# Editing a nanobody against an anti-sigma factor antagonist

The starting design was a nanobody set against a largely helical face of a Solirubrobacter anti-sigma factor antagonist. All structures and outcomes here are computed predictions, with no affinity measurements behind them.

Target sequence: MKPPVFEIESREADGTVLLALSGELDLAGAPELDAALSSVREAGKGLTIDLSELDFIDSSGLGVLVRFHNAAGTAGYEYSVIAGPPPVHRAFVLSGLDQALPFAARS

Starting nanobody: QVQLQESGGGLVQAGGSLRLSCKASGITVSDYVVTWYRQAPGKERELVALIDDDDDTFTVDSVKGRFTISRDNVQNTVYLEMNNLKPEDTAVYYCNAVNLKANIQYWGQGTQVTVSS

This is the structural model for those sequences.
């Protein structure tokens, strides 16, 4: 039994793709996430990035999300993010990105 | 002892420019995510721009195209270049440095920017 490797699960309904991230998003996983995000945006599909099963994120992972957000803004592309567990979300709060990225509102 | 020292604030006419500096001591600034925040009277502190340890940058939409964040590793300083300033940019600007792995952050004392019409 090996620990969870960074994985992206893709689910699509009604032109919207849910990218569910699990494991540890760091330098090793950043290129895979970058490619997946770019592919969904270039296909013109809706996007939700689901961090709820993510175990870890570092500055490399945050950098991918920042670059994607910048490109999305330039293209007028709207998307949403589902927040991860508290240890993961703390990285966004500490960097200020919780105010900038389109996290889904809690109801 | 770690210090972040902001400077470069002041009073400027609308349309003018300022460059804020965040000079760090006690840390190597390029190992940190460095963020500029601002807080206007009666408002919550808000993100303005950040630069991470891989030189990726982010700037919020309200200042995009007008503000640029950069880092000088020799001077151990992060800058916020602000152009085409507007009265709504009036705030105290704060520098924040974060090491995500260590779960440590440092704040500067703030520098006032006042933009008159």
């Amino acid at each position: 039994m090996k620990p969870p490797v960074f994985e992206i699960e893709s689910r699509e309904a009604d032109g919207t793709v849910l990218l569910a991230l699990s494991g540890e998003l760091d330098l090793a996983g950043a290129p895979e996430l970058d490619a997946a995000l770019s592919s969904v945006r270039e296909a013109g599909k809706g996007l939700t990035i689901d961090l709820s099963e993510l175990d870890f994120i570092d500055s490399s992972g945050l950098g991918v999300l920042v670059r994607f957000h910048n490109a999305a803004g330039t293209a007028g592309y709207e998307y949403s993010v589902i927040a991860g567990p508290p240890p993961v979300h703390r990285a966004f709060v500490l960097s200020g990105l919780d105010q900038a990225l389109p996290f889904a509102a809690r109801s | 002892q770690v210090q972040l020292q902001e400077s470069g604030g002041g009073l400027v006419q609308a349309g003018g420019s300022l460059r804020l500096s965040c000079k760090a001591s006690g840390i190597t600034v390029s190992d940190y995510v460095v963020t500029w925040y601002r807080q206007a009277p009666g408002k919550e502190r808000e993100l303005v721009a950040l630069i991470d340890d891989d030189d990726d940058t982010f700037t919020v939409d309200s200042v995009k195209g007008r503000f640029t964040i950069s880092r000088d590793n020799v001077q151990n300083t992060v800058y916020l270049e602000m152009n085409n300033l507007k009265p709504e940019d009036t705030a105290v600007y704060y520098c924040n440095a974060v090491n995500l792995k260590a779960n440590i952050q440092y704040w500067g004392q703030g520098t006032q920017v006042t933009v008159s019409s």

Residues are numbered sequentially along each chain, without an antibody numbering scheme. The nanobody's CDR2 lay against the target's helical stretch from Ser59 to Asn70, CDR3 reached target Arg90 and Leu94, and framework residues Tyr37 and Leu47 met target Gly96 and Gln99. Each variant was compared with the parent sequence, meaning the best design up to that point.

## 1. Thr57 to Ile

In CDR2, Thr57 hydrogen-bonded through its backbone to target Asn70. Changing it to Ile was predicted to strengthen binding, and the edit was kept. The backbone bond remained, and nanobody Leu47 gained packing against target Gln99. The new side chain made no contact of its own, so any benefit was probably indirect.

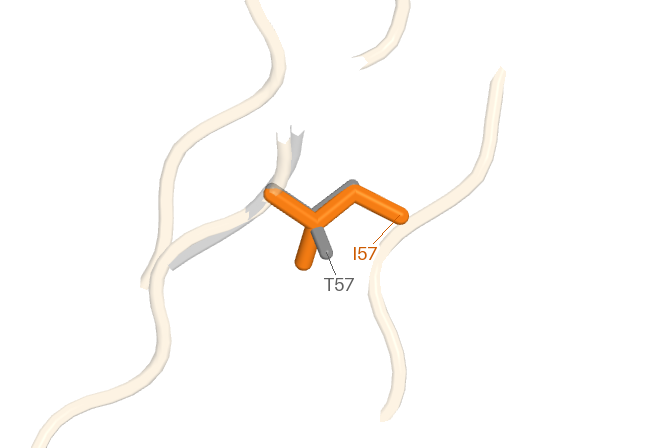
Thr57 to Ile, with the old side chain gray and the new orange; target residues, blue in these close-ups, are too distant to appear here. Dashes in these pictures mark polar contacts in a single prediction; some don't hold up in repeat predictions, and the text doesn't count them.

## 2. Asp53 to Lys and Asp56 to Leu

Both aspartates lay in CDR2. Asp53 hydrogen-bonded to target Ser59, while Asp56 touched target Gly63 and formed a salt bridge with target Arg67. Predicted affinity was about level, and the parent stayed. Lys53 only grazed Ser59, and nanobody Thr35 lost its hydrogen bond to target Ser95. Leu56 packed against target Gly63, Val66 and Arg67, perhaps offsetting the lost polar interactions.

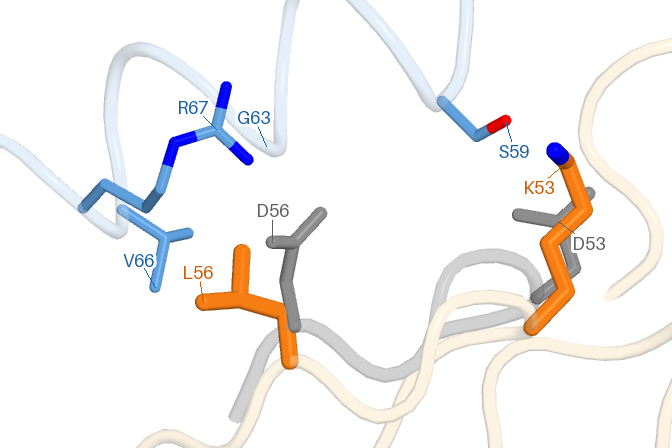
Asp53 to Lys and Asp56 to Leu, with target Ser59, Gly63, Val66 and Arg67.

## 3. Asp56 to Phe and Phe58 to Ile

Asp56 paired with target Arg67, and nearby Phe58 rested on target His69, Leu97 and Ala100. The edits were predicted to weaken binding greatly and were dropped. No reliable binding arrangement emerged, so neither edit could be singled out.

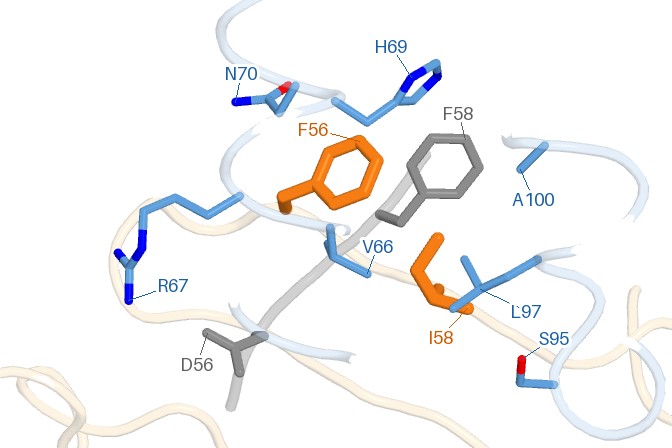
Asp56 to Phe and Phe58 to Ile, with target residues including Arg67, His69, Leu97 and Ala100.

## 4. Leu100 to Ile

Leu100, in CDR3, touched target Ser59, Leu62, Ala91 and Leu94. Predicted affinity rose with Ile, which entered the parent sequence. Ile100 kept target Leu62 and Ala91 but exchanged the other partners for target Asp58. Because these side chains are isomers, the gain likely reflected shape, with Ile branching closer to the backbone.

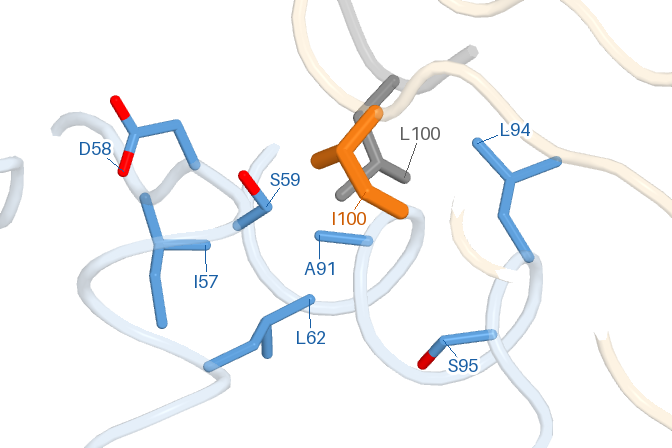
Leu100 to Ile, with target residues including Asp58, Leu62, Ala91 and Leu94.

## 5. Ile100 to Phe

Ile100 now sat against target Asp58, Leu62 and Ala91. With Phe, predicted affinity fell sharply, so Ile stayed. The ring added contacts with target Ser59 and Leu94, and nanobody Tyr37 gained a hydrogen bond to the Leu94 backbone, but nanobody Leu47 lost its packing on target Gln99. The bulkier residue may have shifted the whole interface.

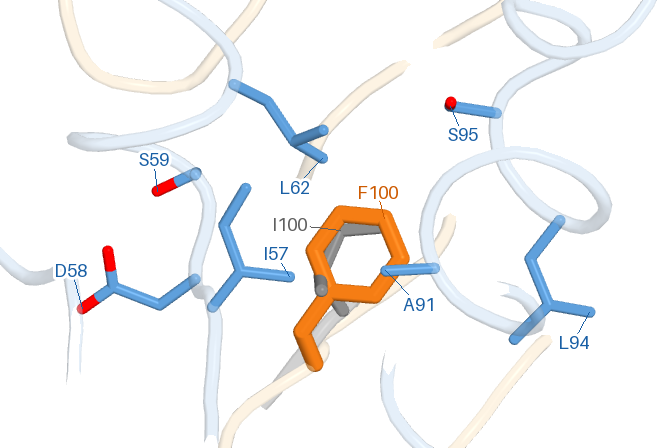
Ile100 to Phe, with target residues including Asp58, Ser59, Leu62, Ala91 and Leu94.

## 6. Val33 to Leu

Val33, in CDR1, only brushed target Ser59 and Ser95. Leu left predicted binding essentially unchanged and was not adopted. It did pack against Ser95, but a small polar partner probably offered little hydrophobic surface to bury.

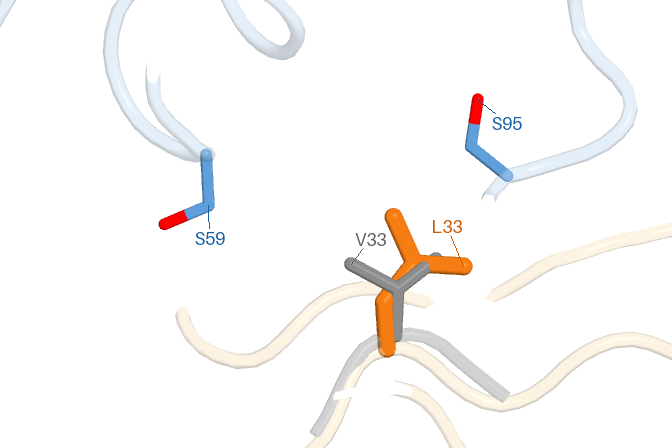
Val33 to Leu, with target Ser59 and Ser95.

## 7. Asp56 to Lys and Ile57 to Leu

Asp56 held the salt bridge to target Arg67, and Ile57 the backbone bond to target Asn70. Predicted affinity plunged, and both edits were discarded. The nanobody docked differently, with Lys56 against target Asn70 and Thr74, and Leu57 scarcely reaching Asn70. Repulsion between Lys56 and Arg67 was a plausible cause, though the edits were not separated.

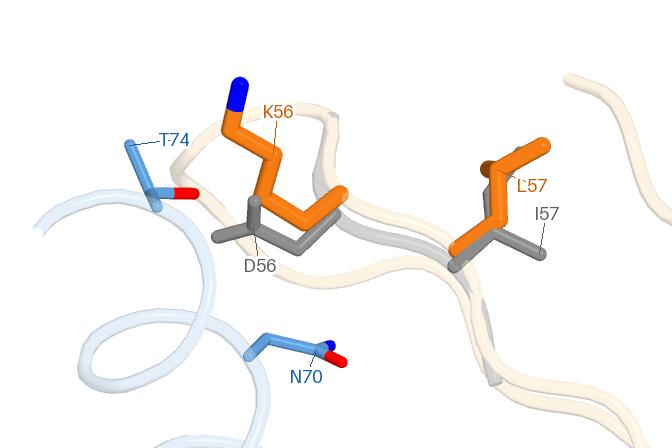
Asp56 to Lys and Ile57 to Leu, with the old binder overlaid on the new pose beside target Asn70 and Thr74.

## 8. Asn103 to Gly

Asn103, in CDR3, lay against target Arg90 and hydrogen-bonded to it. Gly made no appreciable difference to predicted affinity, and the parent stood. Only glancing contact with target Arg90 and Leu94 was left, suggesting that the hydrogen bond had contributed little.

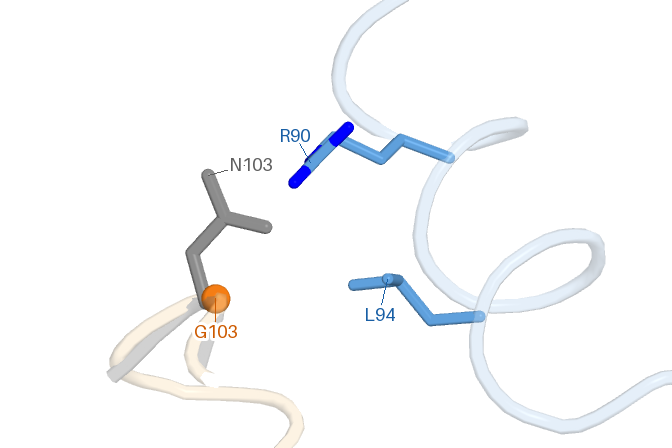
Asn103 to Gly, with target Arg90 and Leu94.

## 9. Asp56 to His

This variant changed only Asp56, the charged partner of target Arg67. It was predicted to weaken binding severely and was set aside. His56 touched target Gly63 and hydrogen-bonded to Arg67, but the salt bridge was gone. Nanobody Leu47 and Ile100 also lost packing on target Gln99 and Asp58, respectively. A largely neutral ring apparently replaced the carboxylate poorly, although charge may not be the whole explanation, since variant 2 had tolerated Leu.

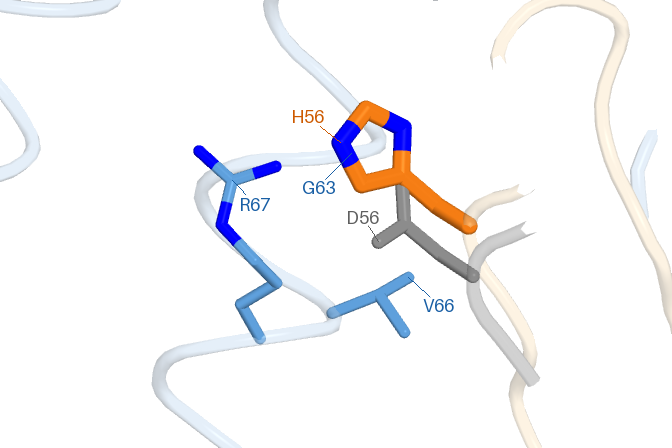
Asp56 to His, with target Gly63, Val66 and Arg67.

## 10. Asp56 to Leu and Ile100 to Leu

Asp56 engaged target Arg67, while Ile100 touched target Asp58, Leu62 and Ala91. Predicted affinity fell, and the parent was retained. Leu56 spread over target Gly63, Val66 and Arg67, and Leu100 met target Ser59, Ala91 and Leu94. Undoing the edit of variant 4 could itself explain the decline, leaving the effect of Leu56 uncertain.

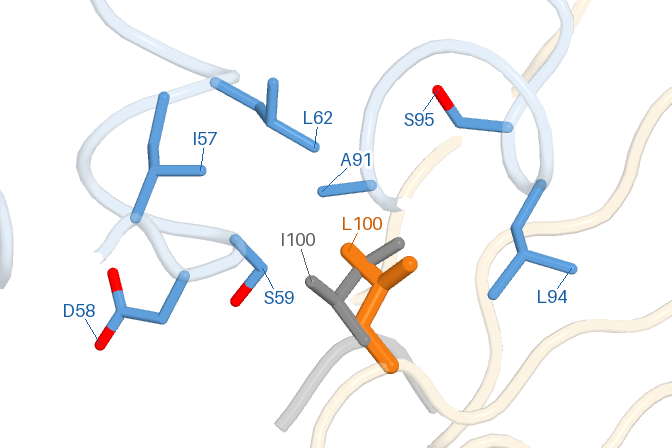
Ile100 to Leu, with target residues including Ser59, Leu62, Ala91 and Leu94.

## 11. Thr35 to Ile and Asp56 to Glu

Thr35, in CDR1, hydrogen-bonded to the backbone of target Ser95, and Asp56 paired with target Arg67. Together the edits were predicted to weaken binding, and neither was kept. Glu56 preserved the salt bridge and reached target Val66. Ile35, lacking a hydroxyl, merely packed against Ser95, and nanobody Tyr37 lost packing on target Gly96. Either edit could have been responsible, but retaining the charge was not enough.

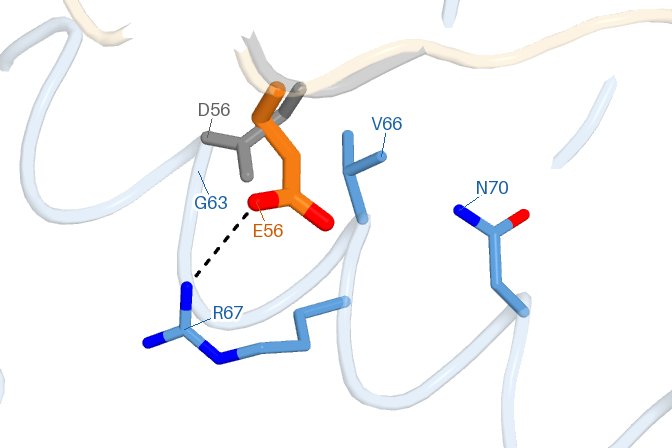
Asp56 to Glu, with target Gly63, Val66, Arg67 and Asn70.

## 12. Asn96 to Tyr

Asn96, in CDR3, made only faint contact with target Leu94. Tyr brought a steep fall in predicted affinity and was rejected. It packed against Leu94 and hydrogen-bonded to its backbone, but nanobody Thr35 lost its bond to target Ser95, and Leu47 its packing on target Gln99. The large ring may have pushed the neighboring surfaces apart.

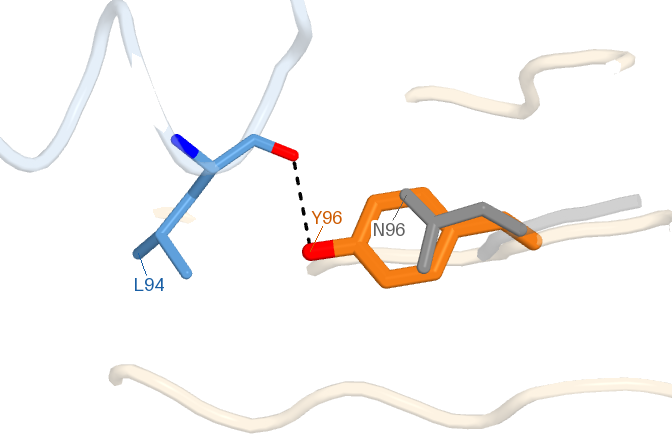
Asn96 to Tyr, with target Leu94.

## 13. Val34 to Met and Phe58 to Leu

Val34, in CDR1, had no consistent target contact, whereas Phe58 lay on target His69 and Ala100. This variant was predicted to strengthen binding and became the parent sequence. Leu58 kept both partners and added target Val66, although nanobody Thr35 lost its bond to target Ser95. Met34 also stayed clear of the target. Leu may have fitted better between the helices, but an indirect contribution from Met34 could not be excluded.

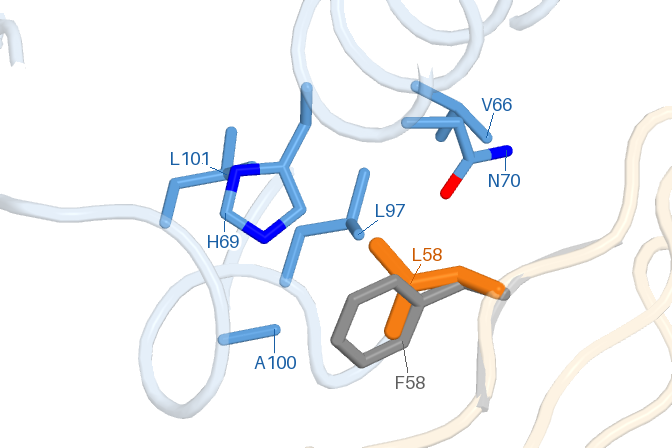
Phe58 to Leu, with target residues including Val66, His69 and Ala100.

## 14. Val98 to Met

Val98, in CDR3, rested against target Leu94. Predicted affinity dropped heavily with Met, so Val remained. Met98 still touched Leu94, but nanobody Ile100, Asn103 and Gln105 lost packing on target Asp58, Arg90 and Leu94, respectively. The longer side chain probably disturbed how CDR3 was seated.

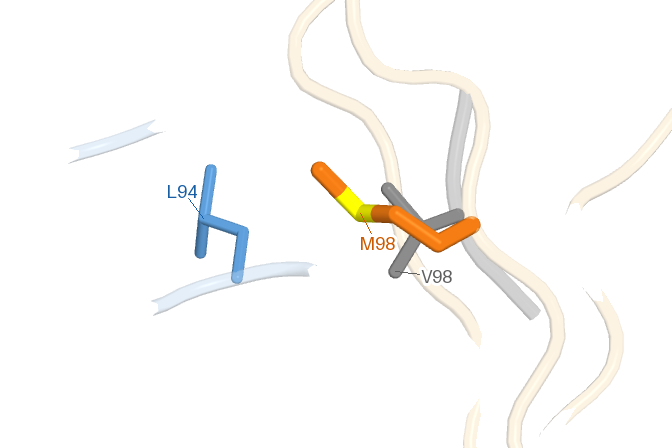
Val98 to Met, with target Leu94.

## 15. Asp53 to Tyr

Asp53 still hydrogen-bonded to target Ser59. Tyr was predicted to weaken binding and was not carried forward. It packed against Ser59 without the hydrogen bond, and nanobody Ile100 lost contact with target Asp58. Since variant 2 had tolerated Lys here, the ring's bulk may have mattered more than the missing bond.

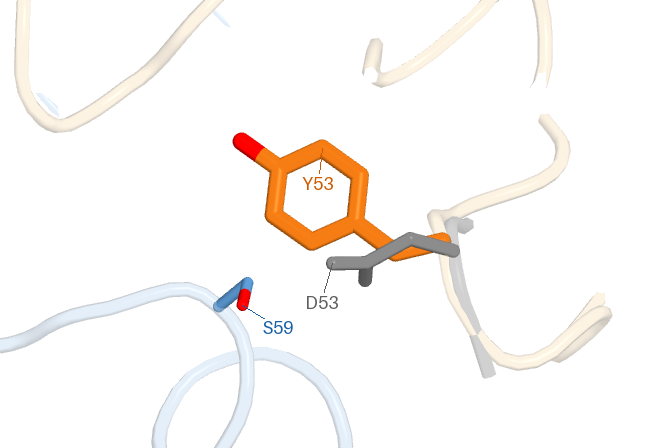
Asp53 to Tyr, with target Ser59.

## 16. Asp53 to Phe and Leu58 to Ile

Asp53 bonded to target Ser59, and Leu58 touched target Val66, His69 and Ala100. Predicted affinity fell a long way, leaving the parent in place. Phe53 only packed against Ser59, and Ile58 no longer reached His69. Nanobody Leu47 gained contact with target Ala100, but Ile100 again lost target Asp58. Both edits may have contributed.

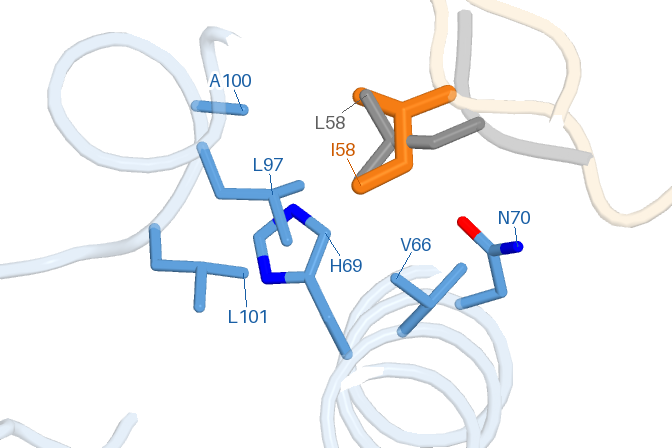
Leu58 to Ile, with target residues including Val66, His69 and Ala100.

## What this target wants from a binder

The best design was variant 13, predicted to bind far more strongly than the start through a confidently modelled interface. It carried Val34 to Met, Thr57 to Ile, Phe58 to Leu and Leu100 to Ile.

Final nanobody: QVQLQESGGGLVQAGGSLRLSCKASGITVSDYVMTWYRQAPGKERELVALIDDDDDILTVDSVKGRFTISRDNVQNTVYLEMNNLKPEDTAVYYCNAVNIKANIQYWGQGTQVTVSS

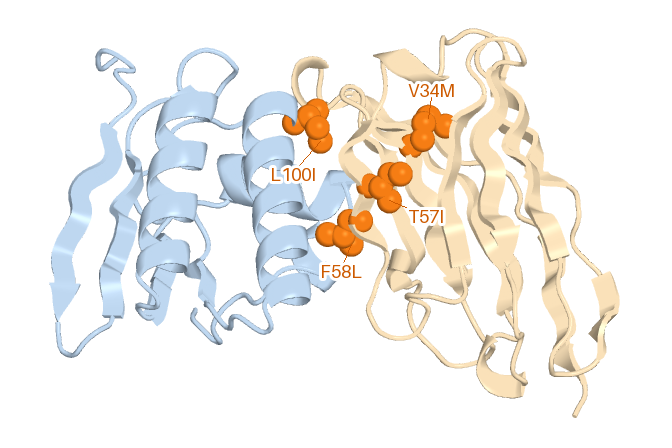
The final complex, with the target pale blue, the nanobody pale orange and side chains that differ from the start as orange spheres.

The predictions favored compact, well-fitted aliphatic side chains on the nanobody: Ile100 against target Leu62 and Ala91, Val98 against target Leu94, and Leu58, tested alongside Met34, against target Val66, His69 and Ala100. They also favored Ile57, whose backbone bonded to target Asn70. No replacement improved on Asp56 facing target Arg67 or Asp53 facing target Ser59. Nanobody Tyr37, Leu47 and Leu50, never edited, supported the interface at target Gly96, Gln99 and Leu97, while the hydrogen bonds from nanobody Thr35 and Asn103 appeared dispensable.

The predictions argued against aromatic rings at nanobody positions 53, 56, 96 and 100, and against Met at 98. Lys at 56 and Ile at 58 were also suspect, though seen only in paired edits. Extra local contacts often came at the expense of packing elsewhere, so the predictions favored side chains that fitted without disturbing their neighbors.